# Substitutions in a minibinder against a Maribacter VOC domain-containing protein

The target was a VOC domain-containing protein from Maribacter.

Target sequence: MIAWFEIPVADMERAQKFYKSILDVSITVNNFGEFVMGLFPDKQTVGQANGALVLHEQFVPSLTDGFLVYLACEDAAKVLDKVEKAGGQIIQPKTEIGEGHGFMGILKDTEGNRIAVHSNS

Starting binder: SQVEELKNAPMFFLERLKARLARKAPRKGKQFQKKLNEFLAELPKMESEKEVKALASKYSRQMMKIYRAAQ

Structure prediction before any mutation:
Amino acid sequence: MIAWFEIPVADMERAQKFYKSILDVSITVNNFGEFVMGLFPDKQTVGQANGALVLHEQFVPSLTDGFLVYLACEDAAKVLDKVEKAGGQIIQPKTEIGEGHGFMGILKDTEGNRIAVHSNS
Amino acid sequence: SQVEELKNAPMFFLERLKARLARKAPRKGKQFQKKLNEFLAELPKMESEKEVKALASKYSRQMMKIYRAAQ
């Protein structure tokens, strides 16, 4: 289990709307002065964040650099089907990883990040 | 709780900044770490979201001065 993830953003409001739309989650934006964070909810615990969108000058969205984050979801296809309407781009449609390992897909978010999603069915 | 969740987010992000700085500029990384340790010592004492945000704003300003000086 991932303890924490961070997704760099250039426009917090735009990113918040995008992820709310494709994941059907509420993202709570908190301003810490030198940086702003949009906290994702934890599916297992109400109000517990397991990662954040981060607005900070030292962390720039990238399609190709850095780690690839896999966001958990109920059905990768349902998330990916919302991506283009929300302003993103589908990079890889829902794909079976291997027998018994579930499904994945890859999107480009509104900030320019490469983001993966994973579902068990 | 909401307050405890709010404490975790800035801790993770600031530790990531420290790790990046320490790799490129070890002496500045130590200065940054000293401020981060002060922040982490005060953080458990905060009891509201307002206090957490104010503390994080105060310390991040100081830490970013060190960070920018190393660039």
């Amino acid at each position: 289990m991932i303890a924490w993830f961070e997704i760099p953003v250039a426009d917090m409001e735009r990113a918040q709307k995008f992820y709310k739309s494709i994941l059907d989650v509420s993202i709570t934006v908190n301003n810490f002065g030198e940086f702003v964070m949009g906290l994702f909810p934890d599916k297992q615990t109400v109000g517990q964040a397991n990662g954040a969108l981060v607005l900070h000058e030292q962390f720039v969205p990238s399609l190709t650099d850095g780690f690839l984050v896999y966001l958990a979801c109920e059905d990768a296809a349902k998330v990916l089907d919302k991506v283009e309407k929300a302003g993103g781009q589908i990079i890889q449609p829902k794909t079976e990883i291997g027998e018994g390992h579930g499904f994945m897909g890859i999107l480009k978010d509104t900030e320019g990040n490469r983001i993966a999603v994973h579902s068990n069915s | 709780s909401q307050v405890e969740e709010l404490k975790n987010a800035p801790m993770f992000f600031l530790e990531r900044l420290k790790a990046r700085l320490a790799r490129k500029a070890p002496r500045k990384g130590k200065q940054f770490q000293k401020k981060l340790n002060e922040f982490l010592a005060e953080l458990p004492k905060m009891e509201s979201e307002k206090e957490v945000k104010a503390l994080a704003s105060k310390y991040s300003r100081q830490m970013m001065k060190i960070y920018r000086a190393a660039q």

All structures and changes in binding described here came from computation, not experiment.

1. Were the binder to take on Ser60Val, the predicted result would be weaker binding. In the parent, here the starting design, Ser60 on helix 3 hydrogen-bonded to the backbone of target Phe32 and lay against Glu34 and Phe35. Valine has no hydroxyl to make that bond, which may be why the variant found no reliable binding position. The parent was retained.

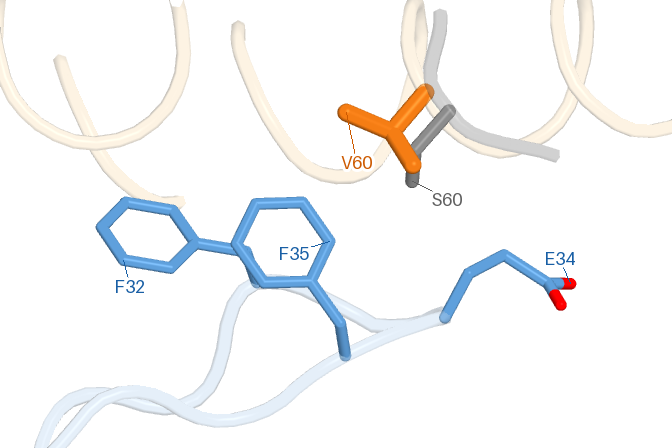
Ser60Val, with the old side chain in gray, the new one in orange, and target Phe32, Glu34 and Phe35 in blue. Each close-up shows one of several predicted models, with close polar atoms joined by dashes; the text follows the consensus of the predictions, so the two can differ.

2. I'd call Arg20Ile+Lys53Arg a loser for predicted binding. Arg20, on helix 1, had hydrogen-bonded to the backbone of target Gln58 and touched Phe59, while Lys53, on helix 3, had bonded to target Asn30 and rested on Phe32. The variant could not be placed with confidence and was dropped, with neither substitution separable as the cause.

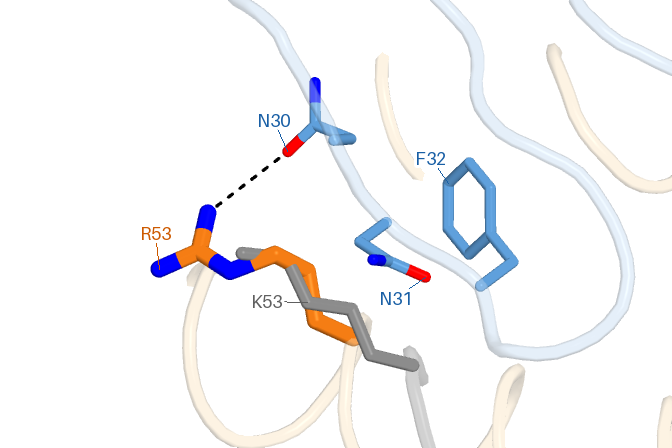
Lys53Arg beside target Asn30, Asn31 and Phe32.

3. In the Phe12Trp+Arg68Gln variant, modelled recognition of the target was poorer, and the parent stayed. Phe12 on helix 1 had leaned on target Trp4, and Arg68 on helix 3 had formed salt bridges with target Glu34 and Glu57. The larger ring, the lost charge or both might have been responsible, but no dependable complex emerged to distinguish them.

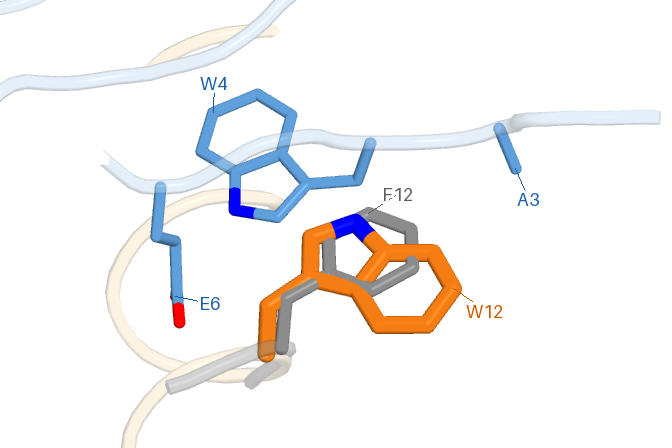
Phe12Trp with target Ala3, Trp4 and Glu6.

4. In terms of predicted binding, Arg20Ala made the binder inferior to the parent, and it was discarded. Its position on the target was uncertain. A methyl group cannot reproduce arginine's hydrogen bond to the backbone of target Gln58 and would probably fall short of Phe59, suggesting that position 20 needed length, a polar tip or both.

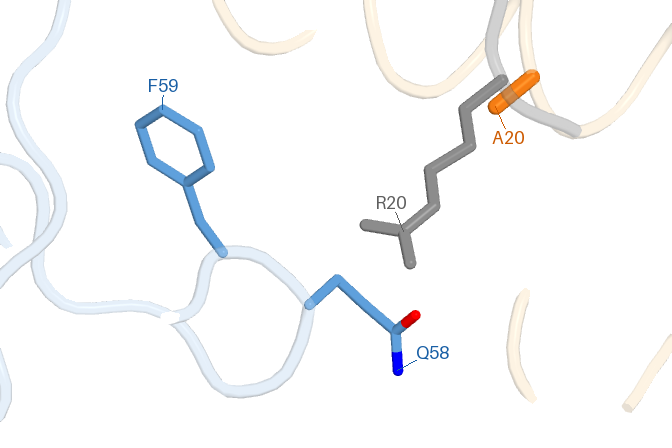
Arg20Ala near target Gln58 and Phe59.

5. Relative to the parent, Arg16Tyr weakened the computed association with the target and was not kept. Arg16 on helix 1 had made a salt bridge with target Glu6 and contacted Phe59. Tyrosine's broad, rigid ring may have fitted poorly between these residues, although the variant yielded no trustworthy arrangement in which to check this.

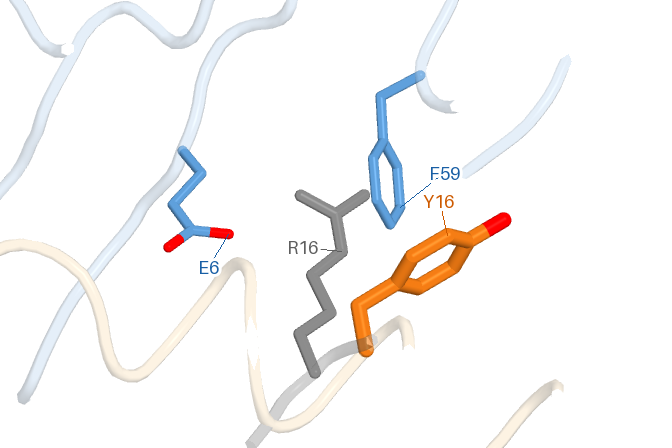
Arg16Tyr laid onto the parent's pose, with target Glu6 and Phe59.

6. Per the model, Leu17Val probably impaired recognition of the target, so leucine remained. Leu17 on helix 1 had nestled against target His56 and Phe59. The new contacts could not be established, but valine is shorter and branches closer to the backbone, so it may have cost both reach toward those rings and helix stability.

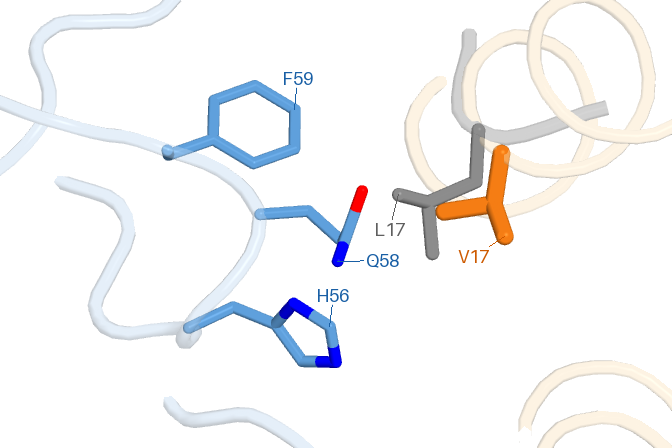
Leu17Val alongside target His56, Gln58 and Phe59.

7. Had the binder taken on Glu5Arg+Ser60Val, the expected result would have been a loss in binding. Glu5 on helix 1 had touched target Gly47 and Gln48, hydrogen-bonding to the latter's backbone. The variant had no well-defined binding mode and was set aside. Because Ser60Val had already been unfavorable alone, the result said little about reversing the charge at position 5.

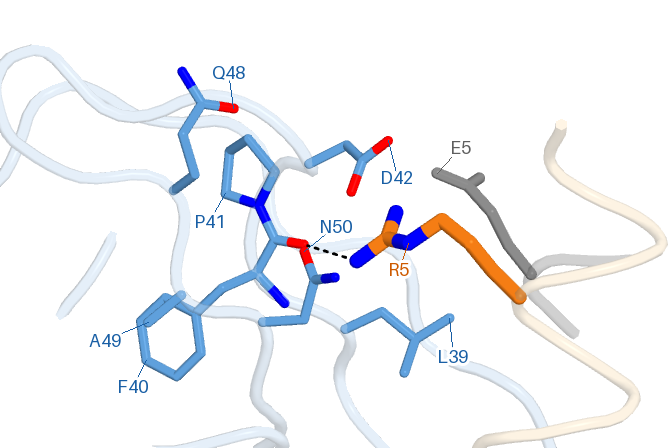
Glu5Arg among target residues including Leu39, Asp42, Gln48 and Ala49.

8. I'd count Lys53Phe a loser for modelled binding, and it was not carried forward. Lysine had hydrogen-bonded to target Asn30 while lying along Asn30 and Phe32. Phenylalanine could in principle pair with the Phe32 ring, but no convincing complex formed. Its stiff bulk may have been hard to accommodate where a flexible chain had fitted.

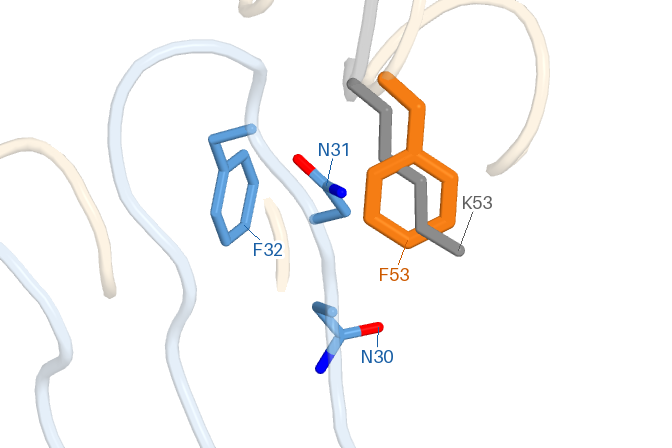
Lys53Phe next to target Asn30, Asn31 and Phe32.

9. In the Arg20Lys variant, predicted recognition of the target was far better, and it became the parent. Lysine preserved the hydrogen bond to the backbone of target Gln58 and the contact with Phe59, and added packing against Gln58. Taken with the alanine result, this suggested that a long hydrogen-bond donor suited the site, and that lysine's compact tip fitted better than arginine's flat guanidinium group. The visible change was modest for so large a gain.

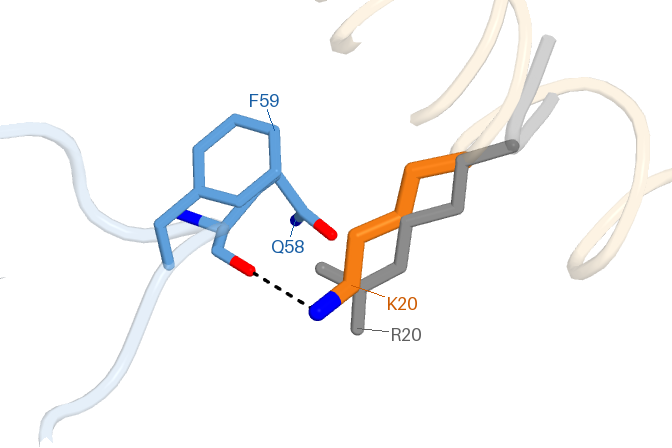
Arg20Lys with target Gln58 and Phe59.

10. For binding the target, Arg16Ser was predicted to make the binder superior to the parent, and it was adopted alongside Lys20. Serine replaced the salt bridge to target Glu6 with a hydrogen bond and still touched Phe59, while binder Leu6 lost contact with target Asn30. The positive charge was evidently dispensable here, so the earlier trouble with tyrosine more likely lay in its shape.

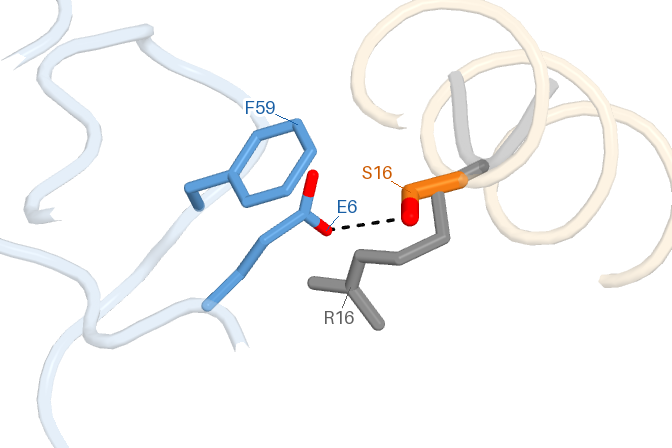
Arg16Ser beside target Glu6 and Phe59.

11. Compared with the parent, Pro10Ala+Phe12His strengthened the modelled association, and both substitutions were carried forward. These helix 1 positions kept their target partners, Phe32 for Ala10 and Trp4 for His12. Elsewhere, binder Leu6 regained target Asn30, and binder Ala56 came against target Phe32. Replacing proline may have let the helix settle, while histidine still offered a ring to Trp4, but neither substitution was tested alone.

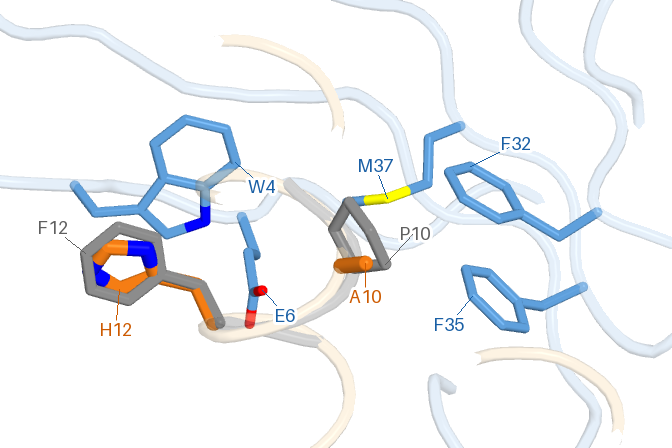
Pro10Ala+Phe12His with target Trp4, Glu6, Phe32, Phe35 and Met37.

12. According to the model, Ala9Pro probably impaired recognition severely, and it was rejected. Ala9 on helix 1 had fitted against target Trp4, Met37 and Leu39. Proline lost Met37, and the binder shifted, with its Phe13 leaving target Val54 and His56 and meeting Phe32. Proline's constrained backbone may have distorted the helix, and a new hydrogen bond from binder Asn8 to target Gln48 apparently could not compensate.

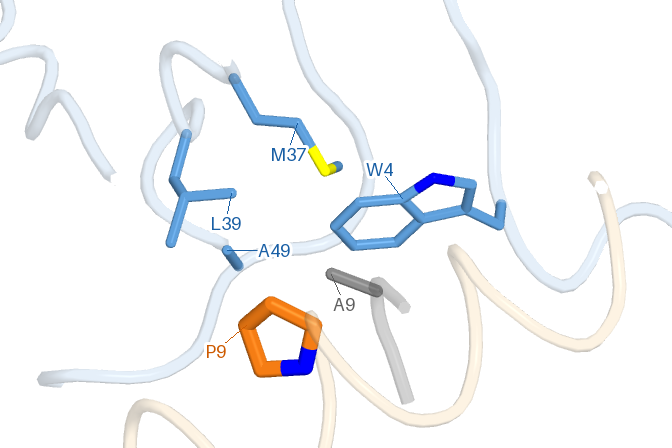
Ala9Pro among target Trp4, Met37, Leu39 and Ala49.

13. Were this parent to take on Ser60Val, predicted binding would be about the same. Ser60 now only touched target Phe35; valine kept that contact and added Glu34, while binder Glu5 and Ser57 gained hydrogen bonds to the target backbone. Unlike in the starting design, Ser60 had no bond to target Phe32 to lose, which may explain the different outcome. With no gain, serine stayed.

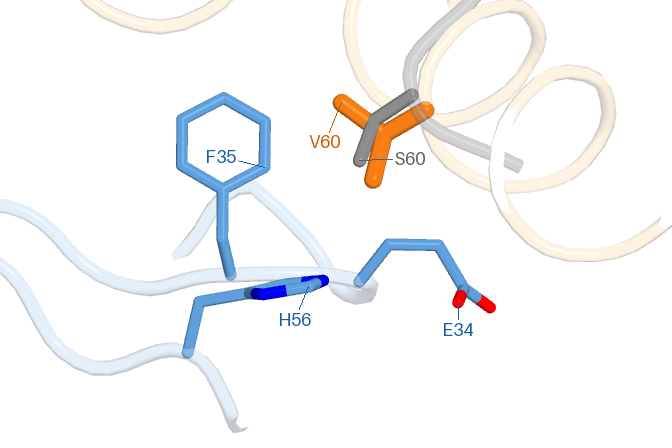
Ser60Val near target Glu34, Phe35 and His56.

14. I'd call Lys53Pro neutral for computed binding, and the parent was unchanged. Lys53 by now lay against target Asn30 and Phe32 without its earlier hydrogen bond. Proline held only Phe32, and binder Ser57 lost its bond to that residue's backbone. Lysine thus seemed inessential in this parent, where a compact replacement was tolerated.

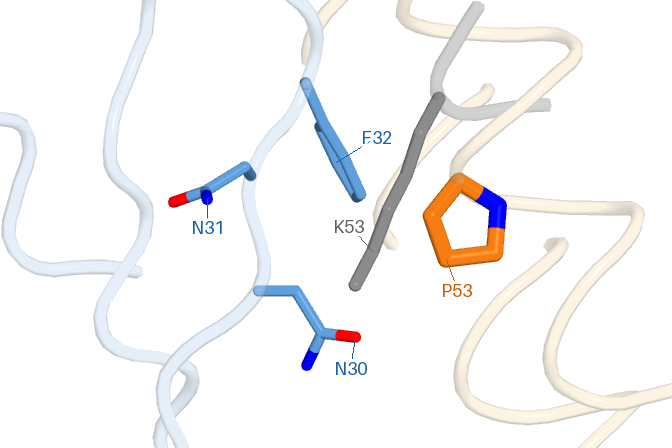
Lys53Pro alongside target Asn30, Asn31 and Phe32.

15. In the Ala10Leu variant, recognition was predicted to be far poorer, so alanine was kept. Leucine reached target Phe35 as well as Phe32, but farther along helix 1, Ser16 lost target Glu6 and Phe59, and Lys20 lost its packing against target Gln58. The larger side chain may have wedged the helix out of place, outweighing the contacts gained here and elsewhere.

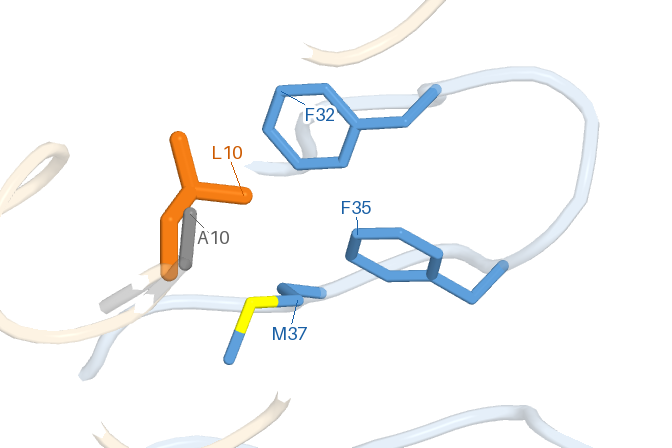
Ala10Leu with target Phe32, Phe35 and Met37.

16. In terms of expected binding, Phe13Leu left the binder far inferior to the parent and was discarded. Phe13 on helix 1 had contacted target Phe35, Met37, Val54, His56 and Phe59, with its backbone hydrogen-bonded to Glu6. Leucine touched Glu6 without that bond and no longer reached His56 or Phe59. Hydrophobicity alone appeared insufficient; the aromatic ring was probably needed to span this patch.

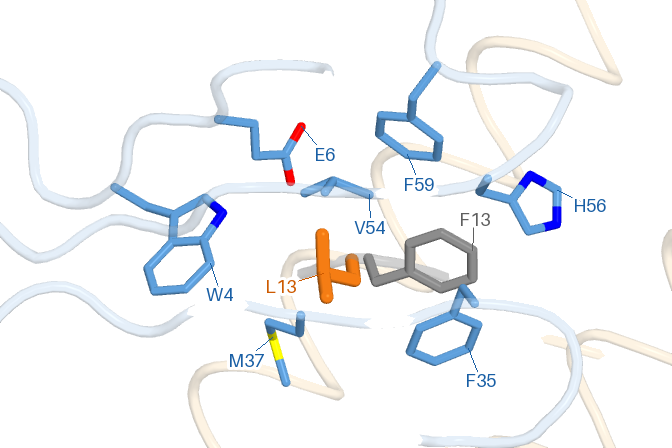
Phe13Leu among target residues including Glu6, Phe35, Met37, Val54, His56 and Phe59.

17. Relative to the parent, Ser57Asn did not appreciably alter the predicted association and was not adopted. Ser57 on helix 3 had hydrogen-bonded to the backbone of target Phe32. Asparagine bonded to the Glu34 backbone instead and rested on Phe32 and Gly33, while binder Arg61 lost its salt bridge to target Glu34. The gains and losses plausibly cancelled.

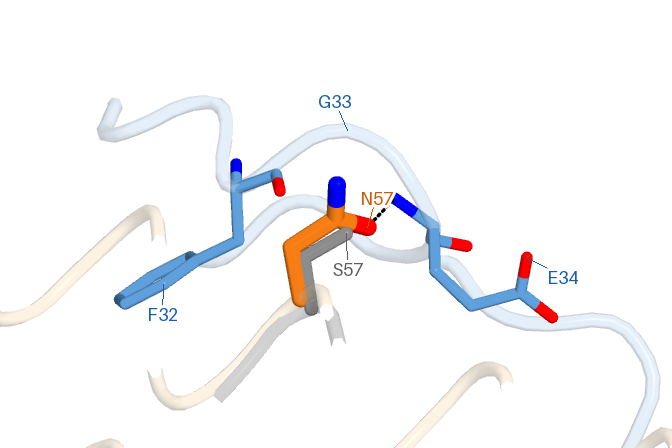
Ser57Asn beside target Phe32, Gly33 and Glu34.

18. Per the model, Ala10Glu probably did great harm to recognition, and the parent stood. Ala10 had sat against target Phe32, whereas the variant could not be reliably positioned. Glutamate would bring both bulk and negative charge to a hydrophobic surface. Since uncharged leucine had also fared badly, size alone may have been enough to cause trouble.

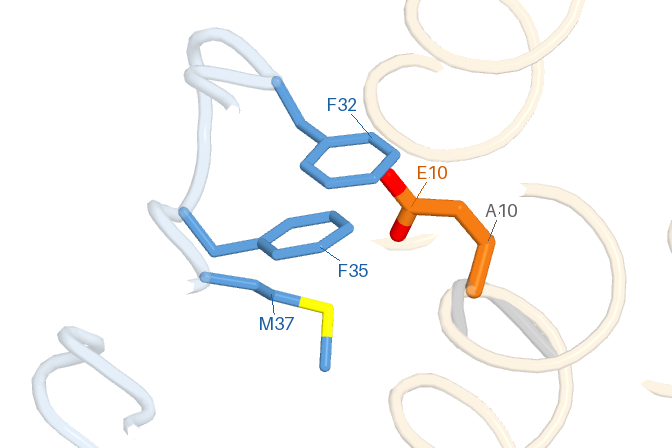
Ala10Glu laid onto the parent's pose, with target Phe32, Phe35 and Met37.

19. Had the binder taken on Tyr67Arg, the computed result would have been essentially no change in binding. Tyr67 on helix 3 only grazed target Gln58, and arginine found no lasting partner, so there was probably little to lose. Binder Glu5 gained contacts with target Leu39 and Ala49 without evident benefit, and tyrosine was retained.

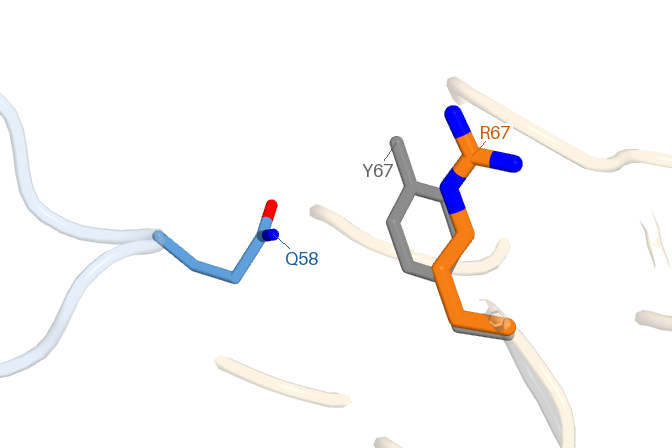
Tyr67Arg near target Gln58.

The best design overall carried Pro10Ala+Phe12His+Arg16Ser+Arg20Lys. It had a confidently modelled interface and was predicted to bind far better than the starting design.

Final binder: SQVEELKNAAMHFLESLKAKLARKAPRKGKQFQKKLNEFLAELPKMESEKEVKALASKYSRQMMKIYRAAQ

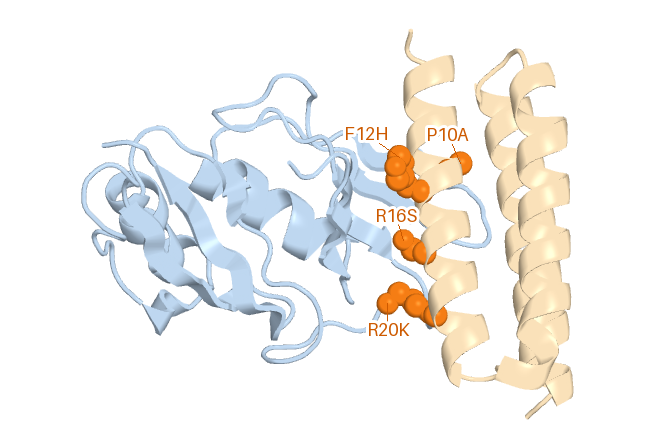
The whole final complex, with the target in pale blue, the binder in pale orange and the side chains that differ from the start as orange spheres.

The predictions favored a binder whose helix 1 lay close against the target's hydrophobic surface. At its center they preferred aromatic Phe13, spanning target Phe35, Met37, Val54, His56 and Phe59. Nearby they favored small side chains, with Ala9 against target Trp4, Met37 and Leu39, and Ala10 against target Phe32. His12 supplied a ring beside target Trp4, although its benefit could not be separated from that of Ala10. Farther along, the preferences were a small hydrogen-bonding serine at 16 for target Glu6, leucine at 17 for target His56, and especially a long, slender lysine at 20 for target Gln58 and Phe59.

Helix 3 covered the target loop from Phe32 to Phe35, and its Arg61 and Arg68 formed salt bridges with target Glu34 and Glu57, respectively. Once helix 1 had been improved, binder positions 53, 57, 60 and 67 each tolerated a substitution without predicted gain. The predictions argued against proline at 9, bulk or negative charge at 10, leucine at 13, tyrosine at 16, valine at 17 and alanine at 20. They also disfavored phenylalanine at 53 and valine at 60 in the starting design, where the original side chains hydrogen-bonded to the target. Extra contacts were not enough by themselves, particularly when they came at the expense of the close fit of helix 1.